The surface covered by the binder was a set of β-strands and adjoining loops, rich in aromatic and other hydrophobic side chains, on a superoxide dismutase family protein from Bacillota. All structures and binding outcomes described here were computed, and none was measured.

Target sequence: MKIMLPVLYGSRSPSEIRAFVQFHSSPLAPDLKGMMNFIQMPYGVEVIVQLEGLPEFEKKPDGTQVGPHGFHIHEKGVCEVGDGEKPFETAGGHWNPDEQPHGNHTGDFPVIFSNSGRARMIFFTDRFEVKDILGKSVIIHQSPDDFKSQPSGSAGLRMACGVIEQG

Starting design, an 83-residue minibinder: QSVFSEELIKIVKDPGSIIELIFPEKVTKENLDYIIDYYRNNYEYVRINVREHEDSYTINILIAEDEELAEELAKVKFADDEQ

Here is the predicted structure of the unmutated complex.
């Protein structure tokens, strides 16, 4: 297989169909900010994540593992902190249109690794089209996703949320 | 900024099977090893390429579903290694 040719940015002919997320933090990570972009491509969706203000990696005294962070599309496009105990609970569960176990949800993304509070990740997915995710939310979780525990992969409390809006 | 080749995208079909991490500062050996170990421990067939730039790191992770795809992915050159 020959996949050694450079990809010219314009040669992908990215669709004008785009979505973005701007993250709103909770008290768990008050300095967390950043955004995502979703770009419709012929064979799937390119996803670009850029974040800063992520908490330091740590194992808390109560056993909570902070980082790398679970990160998923959620059913409802609402980002409410609520009473602060369980921020963003009203966004509902992980988006699971095909009724699959966690680790195989359409909206399950790679975990976020931070370095000096910053993260930039680019990945490709063919599990959805941009039009399918408009109006839902993306949530960054405190703890890593183990991709096995049901329903949420033990990713823990929700640090940031943003509604997926057409770009 | 993304340099994923169109031909690589056509071969890799799974969500999250092509990942690029970009750190605009140096990454300690301990943190780098942690990232690499995370992917190697959680995925059976994974290829990881680390490039150190002057004051930044780029880590490319390719994840294959099975051995046949893994053998094909082992032949891939990363796009930033091309002309």
């Amino acid at each position: 297989m020959k996949i050694m040719l450079p990809v010219l940015y314009g040669s992908r002919s990215p669709s004008e169909i785009r979505a973005f997320v701007q993250f709103h933090s909770s008290p768990l990570a008050p300095d967390l900010k950043g955004m995502m972009n979703f770009i419709q491509m012929p064979y799937g969706v390119e996803v670009i994540v850029q974040l800063e203000g992520l908490p330091e990696f740590e194992k808390k005294p109560d056993g909570t593992q902070v980082g790398p962070h679970g990160f998923h599309i959620h059913e409802k496009g609402v980002c409410e902190v609520g009473d602060g105990e369980k921020p963003f609970e009203t966004a509902g569960g992980h988006w699971n249109p095909d009724e699959q176990p966690h680790g195989n949800h359409t909206g399950d993304f790679p975990v976020i690794f931070s370095n000096s509070g910053r993260a930039r990740m680019i990945f490709f997915t063919d599990r959805f089209e941009v039009k399918d995710i408009l109006g839902k939310s993306v949530i960054i979780h405190q703890s890593p996703d183990d991709f096995k525990s049901q329903p949420s992969g033990s990713a823990g409390l929700r640090m940031a949320c943003g509604v997926i809006e057409q770009g | 900024q993304s340099v994923f080749s169109e031909e690589l995208i056509k071969i890799v079909k799974d969500p999250g099977s092509i990942i690029e991490l970009i750190f605009p500062e140096k990454v300690t050996k301990e943190n780098l090893d942690y990232i690499i170990d995370y992917y190697r421990n959680n995925y059976e067939y994974v290829r990881i390429n680390v490039r150190e730039h002057e004051d930044s790191y780029t880590i490319n992770i390719l994840i294959a579903e099975d051995e046949e795809l893994a053998e094909e992915l082992a032949k891939v050159k990363f796009a930033d290694d091309e002309q």

The binder's first strand formed backbone hydrogen bonds with target R120, I122 and F124. Its first helix lay against target Y43 and F124, and its second covered the loops around target F113. Each step was made on the reference, the best design up to that point, and compared with it. Residues belong to the binder unless assigned to the target.

## Step 1: P15→F, I18→M, Y39→R

Loop residue P15 had rested on target T125 and R127, first-strand I18 on target F124, and second-helix Y39 on target F113. Replacing all three greatly reduced predicted binding. The binder could no longer be placed reliably, leaving no contacts to interpret. A charge beside a hydrophobic ring may have been costly, but no single mutation could be blamed.

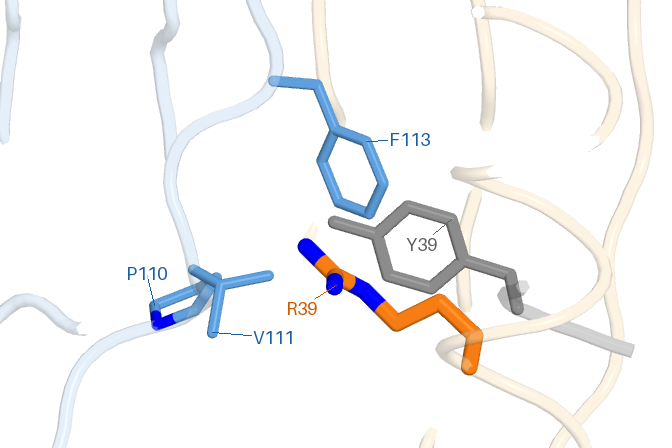
Y39→R beside target P110, V111 and F113, with the old side chain gray, the new one orange and target residues blue. These views use one predicted model apiece and draw its polar contacts as dashes; the text counts only contacts that most of the models share.

## Step 2: I9→L, Y38→L, Q83→T

I9, in the first helix, had touched target Y43 and F124, and Y38, in the second, target V111 and F113. Terminal Q83 had no lasting partner. The predicted effect was strongly negative. L9 retained only target F124 and L38 only target F113, while V27 and N31 lost their hold on target N115. Thinner packing under the helices was a plausible cause.

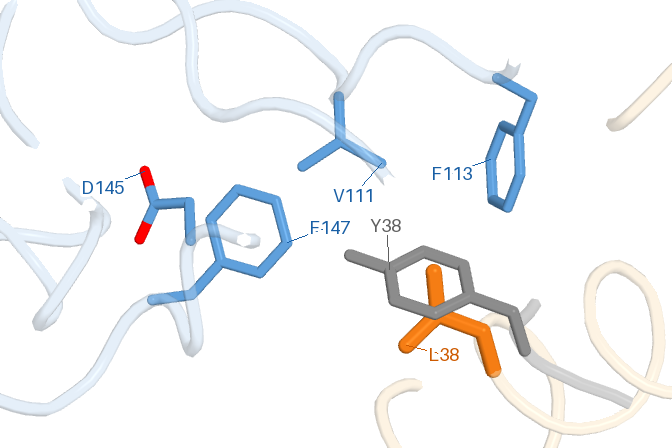
Y38→L with target V111, F113, D145 and F147.

## Step 3: V12→F

V12 sat in the loop after the first helix, just grazing target F124. With phenylalanine there, predicted binding improved, and this design became the reference. The ring made equally marginal contact with the same residue, so direct packing did not explain the gain.

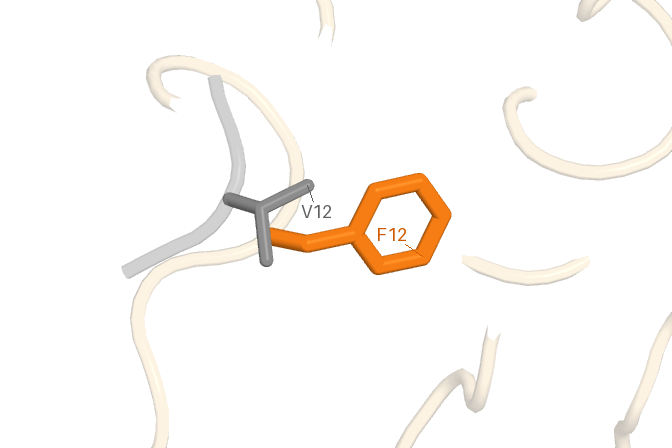
V12→F, with no target residue near enough to be drawn.

## Step 4: P24→L, Y34→F, Y38→W

Loop residue P24 had brushed target R118. On the second helix, Y34 had lain against target F57, P68 and F113, and Y38 against target P68, V111 and F113. Predicted binding was essentially unchanged, and the reference stood. Both new rings kept their predecessors' partners, and L24 met target R120, although I18 and F23 lost some packing. The helical sites appeared to accept aromatic rings other than tyrosine.

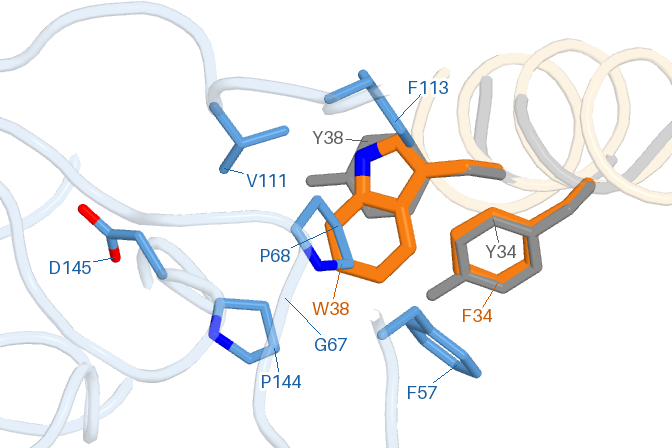
Y38→W and Y34→F among target residues including F57, P68, V111 and F113.

## Step 5: Q1→W

The N-terminal glutamine had leaned on target Y9. Tryptophan made no appreciable difference to predicted binding and was not retained. It settled against target I48 as the binder shifted, with K13 gaining contact with target F124 and I18 losing it. These exchanges may have cancelled out.

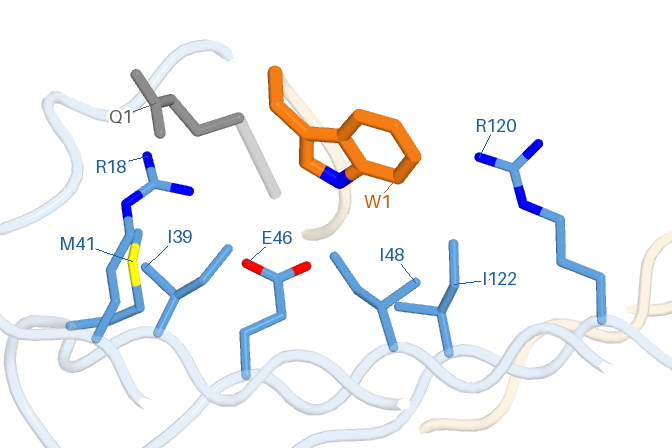
Q1→W near target residues including M41, E46, I48 and I122.

## Step 6: K13→R, E25→K, I35→L

In the loops, K13 had shared a backbone hydrogen bond with target D126, and E25 a salt bridge with target R118. Second-helix I35 had touched target F113. Together the mutations reduced predicted binding. R13 scarcely reached target D126, K25 exchanged the salt bridge for a backbone hydrogen bond to target N115, and L35 still met target F113. The lost polar interactions may have mattered, as lysine cannot form a salt bridge with arginine, but so may the altered shape at position 35.

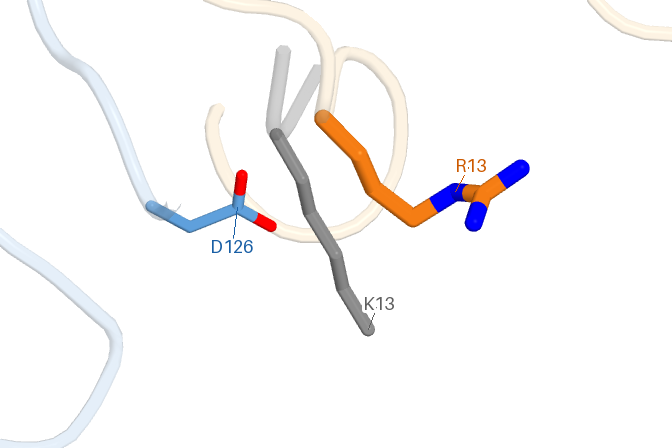
K13→R beside target D126.

## Step 7: I9→K

I9, lying against target Y43 and F124, was now mutated alone. The predicted effect was neutral, and isoleucine stayed. Lysine preserved both contacts, presumably through its methylene chain, and added a salt bridge to target E46. Surface ion pairs often barely repay the cost of displacing water, which could explain the lack of gain.

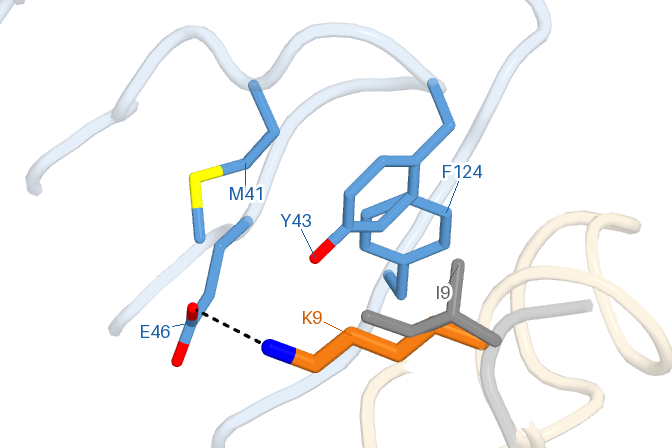
I9→K with target M41, Y43, E46 and F124.

## Step 8: E20→V

E20, in the first strand, had paired through its backbone with target I122. Valine had a negative predicted effect. The hydrogen bond survived and V20 gained contact with target P6, while Y38 lost target P68. The contacts gave no clear cause, though glutamate may have been better suited to the positive charge around target K2.

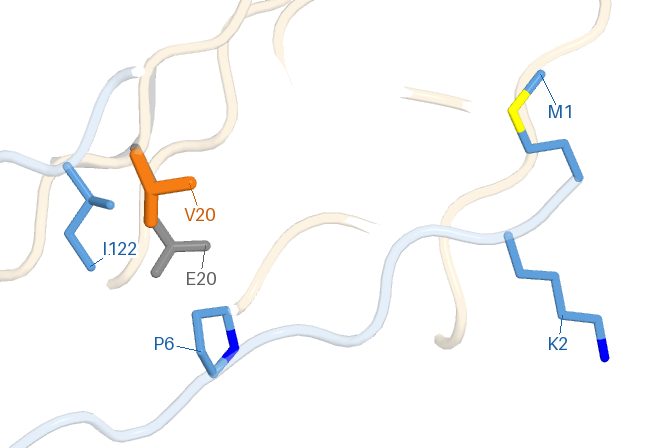
E20→V with target M1, K2, P6 and I122.

## Step 9: E20→R, F23→M, F78→L

Along the strand from E20 and its bond to target I122, F23 had covered target F113, S114 and N115. F78, in the tail, had no persistent contact. Predicted binding was reduced. R20 kept the backbone bond, but M23 reached only target N115, to which K26 lost its hydrogen bond. Either the loosened hold on this loop or, as in step 8, removal of the acidic side chain could have been responsible.

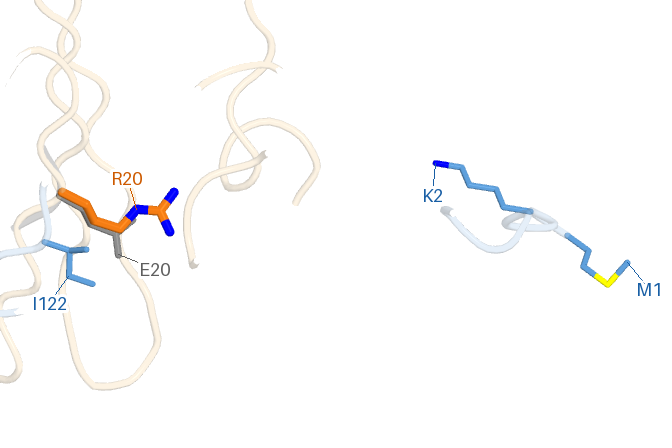
E20→R with target M1, K2 and I122.

## Step 10: Y39→A, F78→L, D80→F

Y39 had rested on target F113, whereas tail residues F78 and D80 had no regular partners. A large reduction in predicted binding followed. None of the new residues engaged the target steadily, and F23 and Y34 also parted from target F113, although L21 reached it. Removing the tyrosine ring probably disturbed this hydrophobic cluster, but a contribution from the tail could not be excluded.

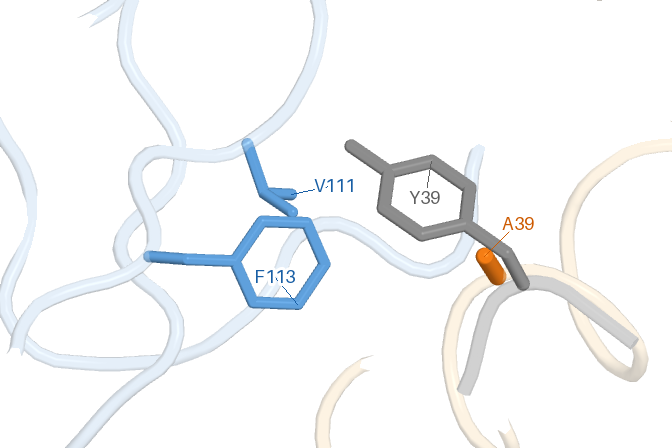
Y39→A beside target V111 and F113.

## Step 11: P15→Y, I19→V, Y34→F

P15 had contacted target T125 and R127, first-strand I19 target P110 and M121, and Y34 target F57, P68 and F113. The combination sharply reduced predicted binding. Y15 found no stable partner, and neighbouring G16 lost its backbone bond to target F124. V19 kept its contacts and added target F123, while F34 behaved as in step 4. Suspicion therefore fell mainly on the loss of proline, whose constrained backbone may have shaped the approach to the strand.

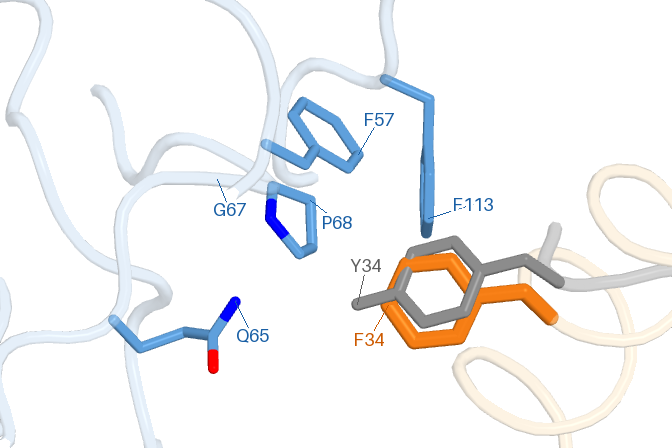
Y34→F near target residues including F57, P68 and F113.

## Step 12: Y38→M

Y38 had spanned target P68, V111 and F113. Predicted binding was reduced with methionine, which reached only the last of these. Leucine had been similarly limited in step 2, whereas tryptophan had kept the full set in step 4. The site seemed to need the breadth of an aromatic ring as well as hydrophobicity.

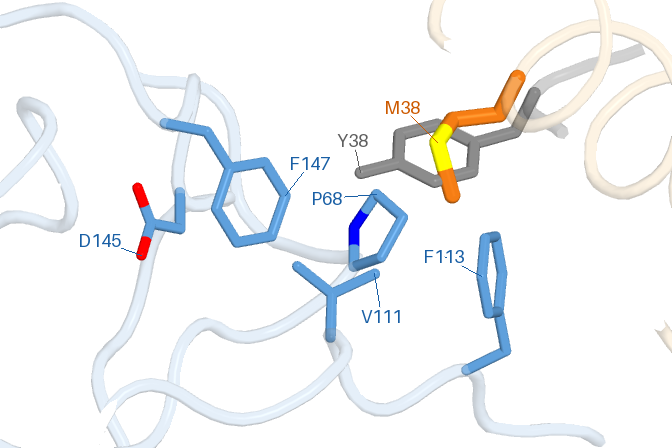
Y38→M with target P68, V111, F113, D145 and F147.

## Step 13: K26→G, I59→L, A74→S

The backbone of loop residue K26 had hydrogen-bonded to target N115. Neither I59, in the third strand, nor A74, in the third helix, had consistently touched the target. The predicted effect was positive, and all three mutations joined F12 in the reference. G26 kept the bond, and L59 and S74 remained outside the interface. I22 gained contact with target I122, while F23 lost target F113 and S114. Glycine may have eased the loop's conformation, but its share could not be separated from changes within the binder's fold.

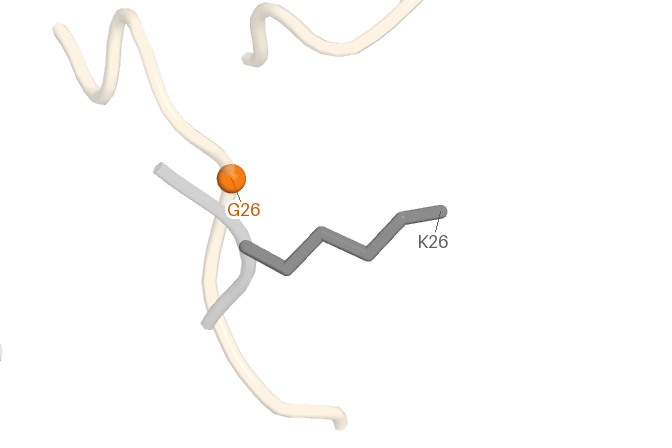
K26→G, with no target residue within drawing distance.

## Step 14: I18→Y, I35→M, Y39→V

I18 had lain against target F124, and both I35 and Y39 against target F113. Relative to the new reference, predicted binding was greatly reduced. No dependable arrangement of the complex emerged, so the cause stayed uncertain. The result resembled step 1, which had also replaced both I18 and Y39.

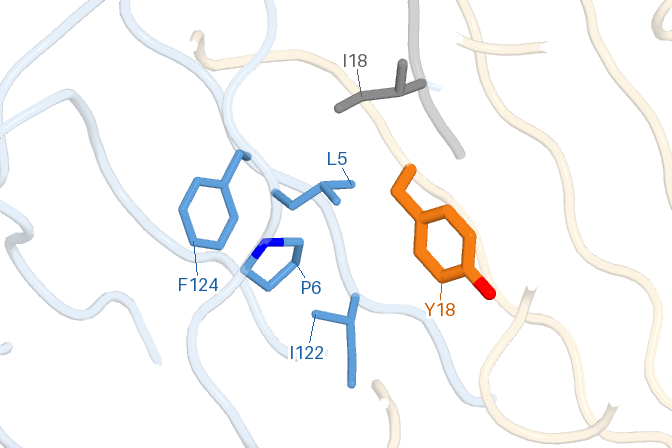
I18→Y with target L5, P6, I122 and F124.

## Step 15: I35→T

I35, part of the cluster on target F113, was exchanged alone for a smaller, polar residue. The predicted effect was large and negative. Threonine still touched the ring, but the binder shifted, breaking the E25 salt bridge to target R118 and the hydrogen bonds from G26 to target N115 and from N31 to target S114. New contacts from P24 and the E25 backbone to target R118 evidently did not compensate. Isoleucine's nonpolar bulk had probably kept the helix and preceding loop in position.

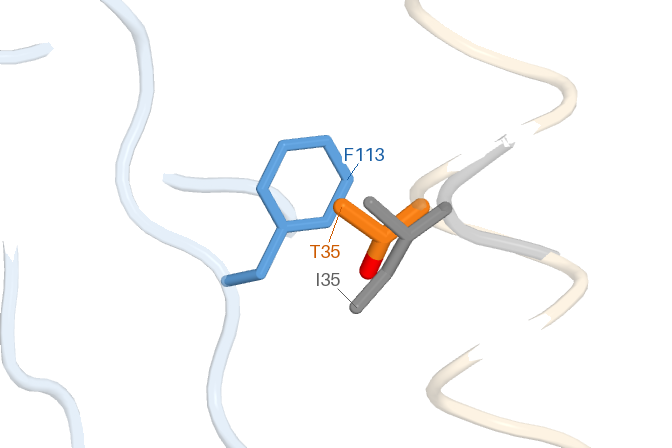
I35→T beside target F113.

## The final design

The best design was the reference from step 13. It carried V12→F, K26→G, I59→L and A74→S, and had improved predicted binding over the start and a confidently modelled interface.

Final sequence: QSVFSEELIKIFKDPGSIIELIFPEGVTKENLDYIIDYYRNNYEYVRINVREHEDSYTLNILIAEDEELAEELSKVKFADDEQ

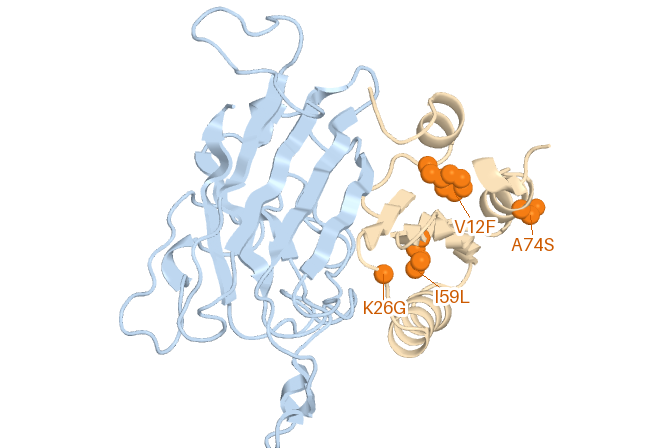
The whole final complex, with the target pale blue, the binder pale orange and side chains that differ from the start as orange spheres.

## What the target wanted from a binder

The predictions favored a strand paired through the backbones of E20 and I22 with target I122 and R120, with hydrophobic I18, I19 and L21 covering target F124, P110 and M121. Glutamate fared best among the residues tried at position 20, and proline appeared useful at 15. Around target F113, they favored broad aromatic rings at binder positions 34 and 38, isoleucine at 35 and probably tyrosine at 39, which was only ever replaced alongside other residues. E25, the G26 backbone and N31 supplied a polar rim against target R118, N115 and S114.

The changes to avoid, by these predictions, were a small polar residue at 35, a nonaromatic one at 38 or 39, and loss of the acid at 20. An added salt bridge at position 9 or a large ring at position 1 brought no advantage. The predicted gains came with the central side chains left intact, from phenylalanine at 12 and from the combined mutations at 26, 59 and 74.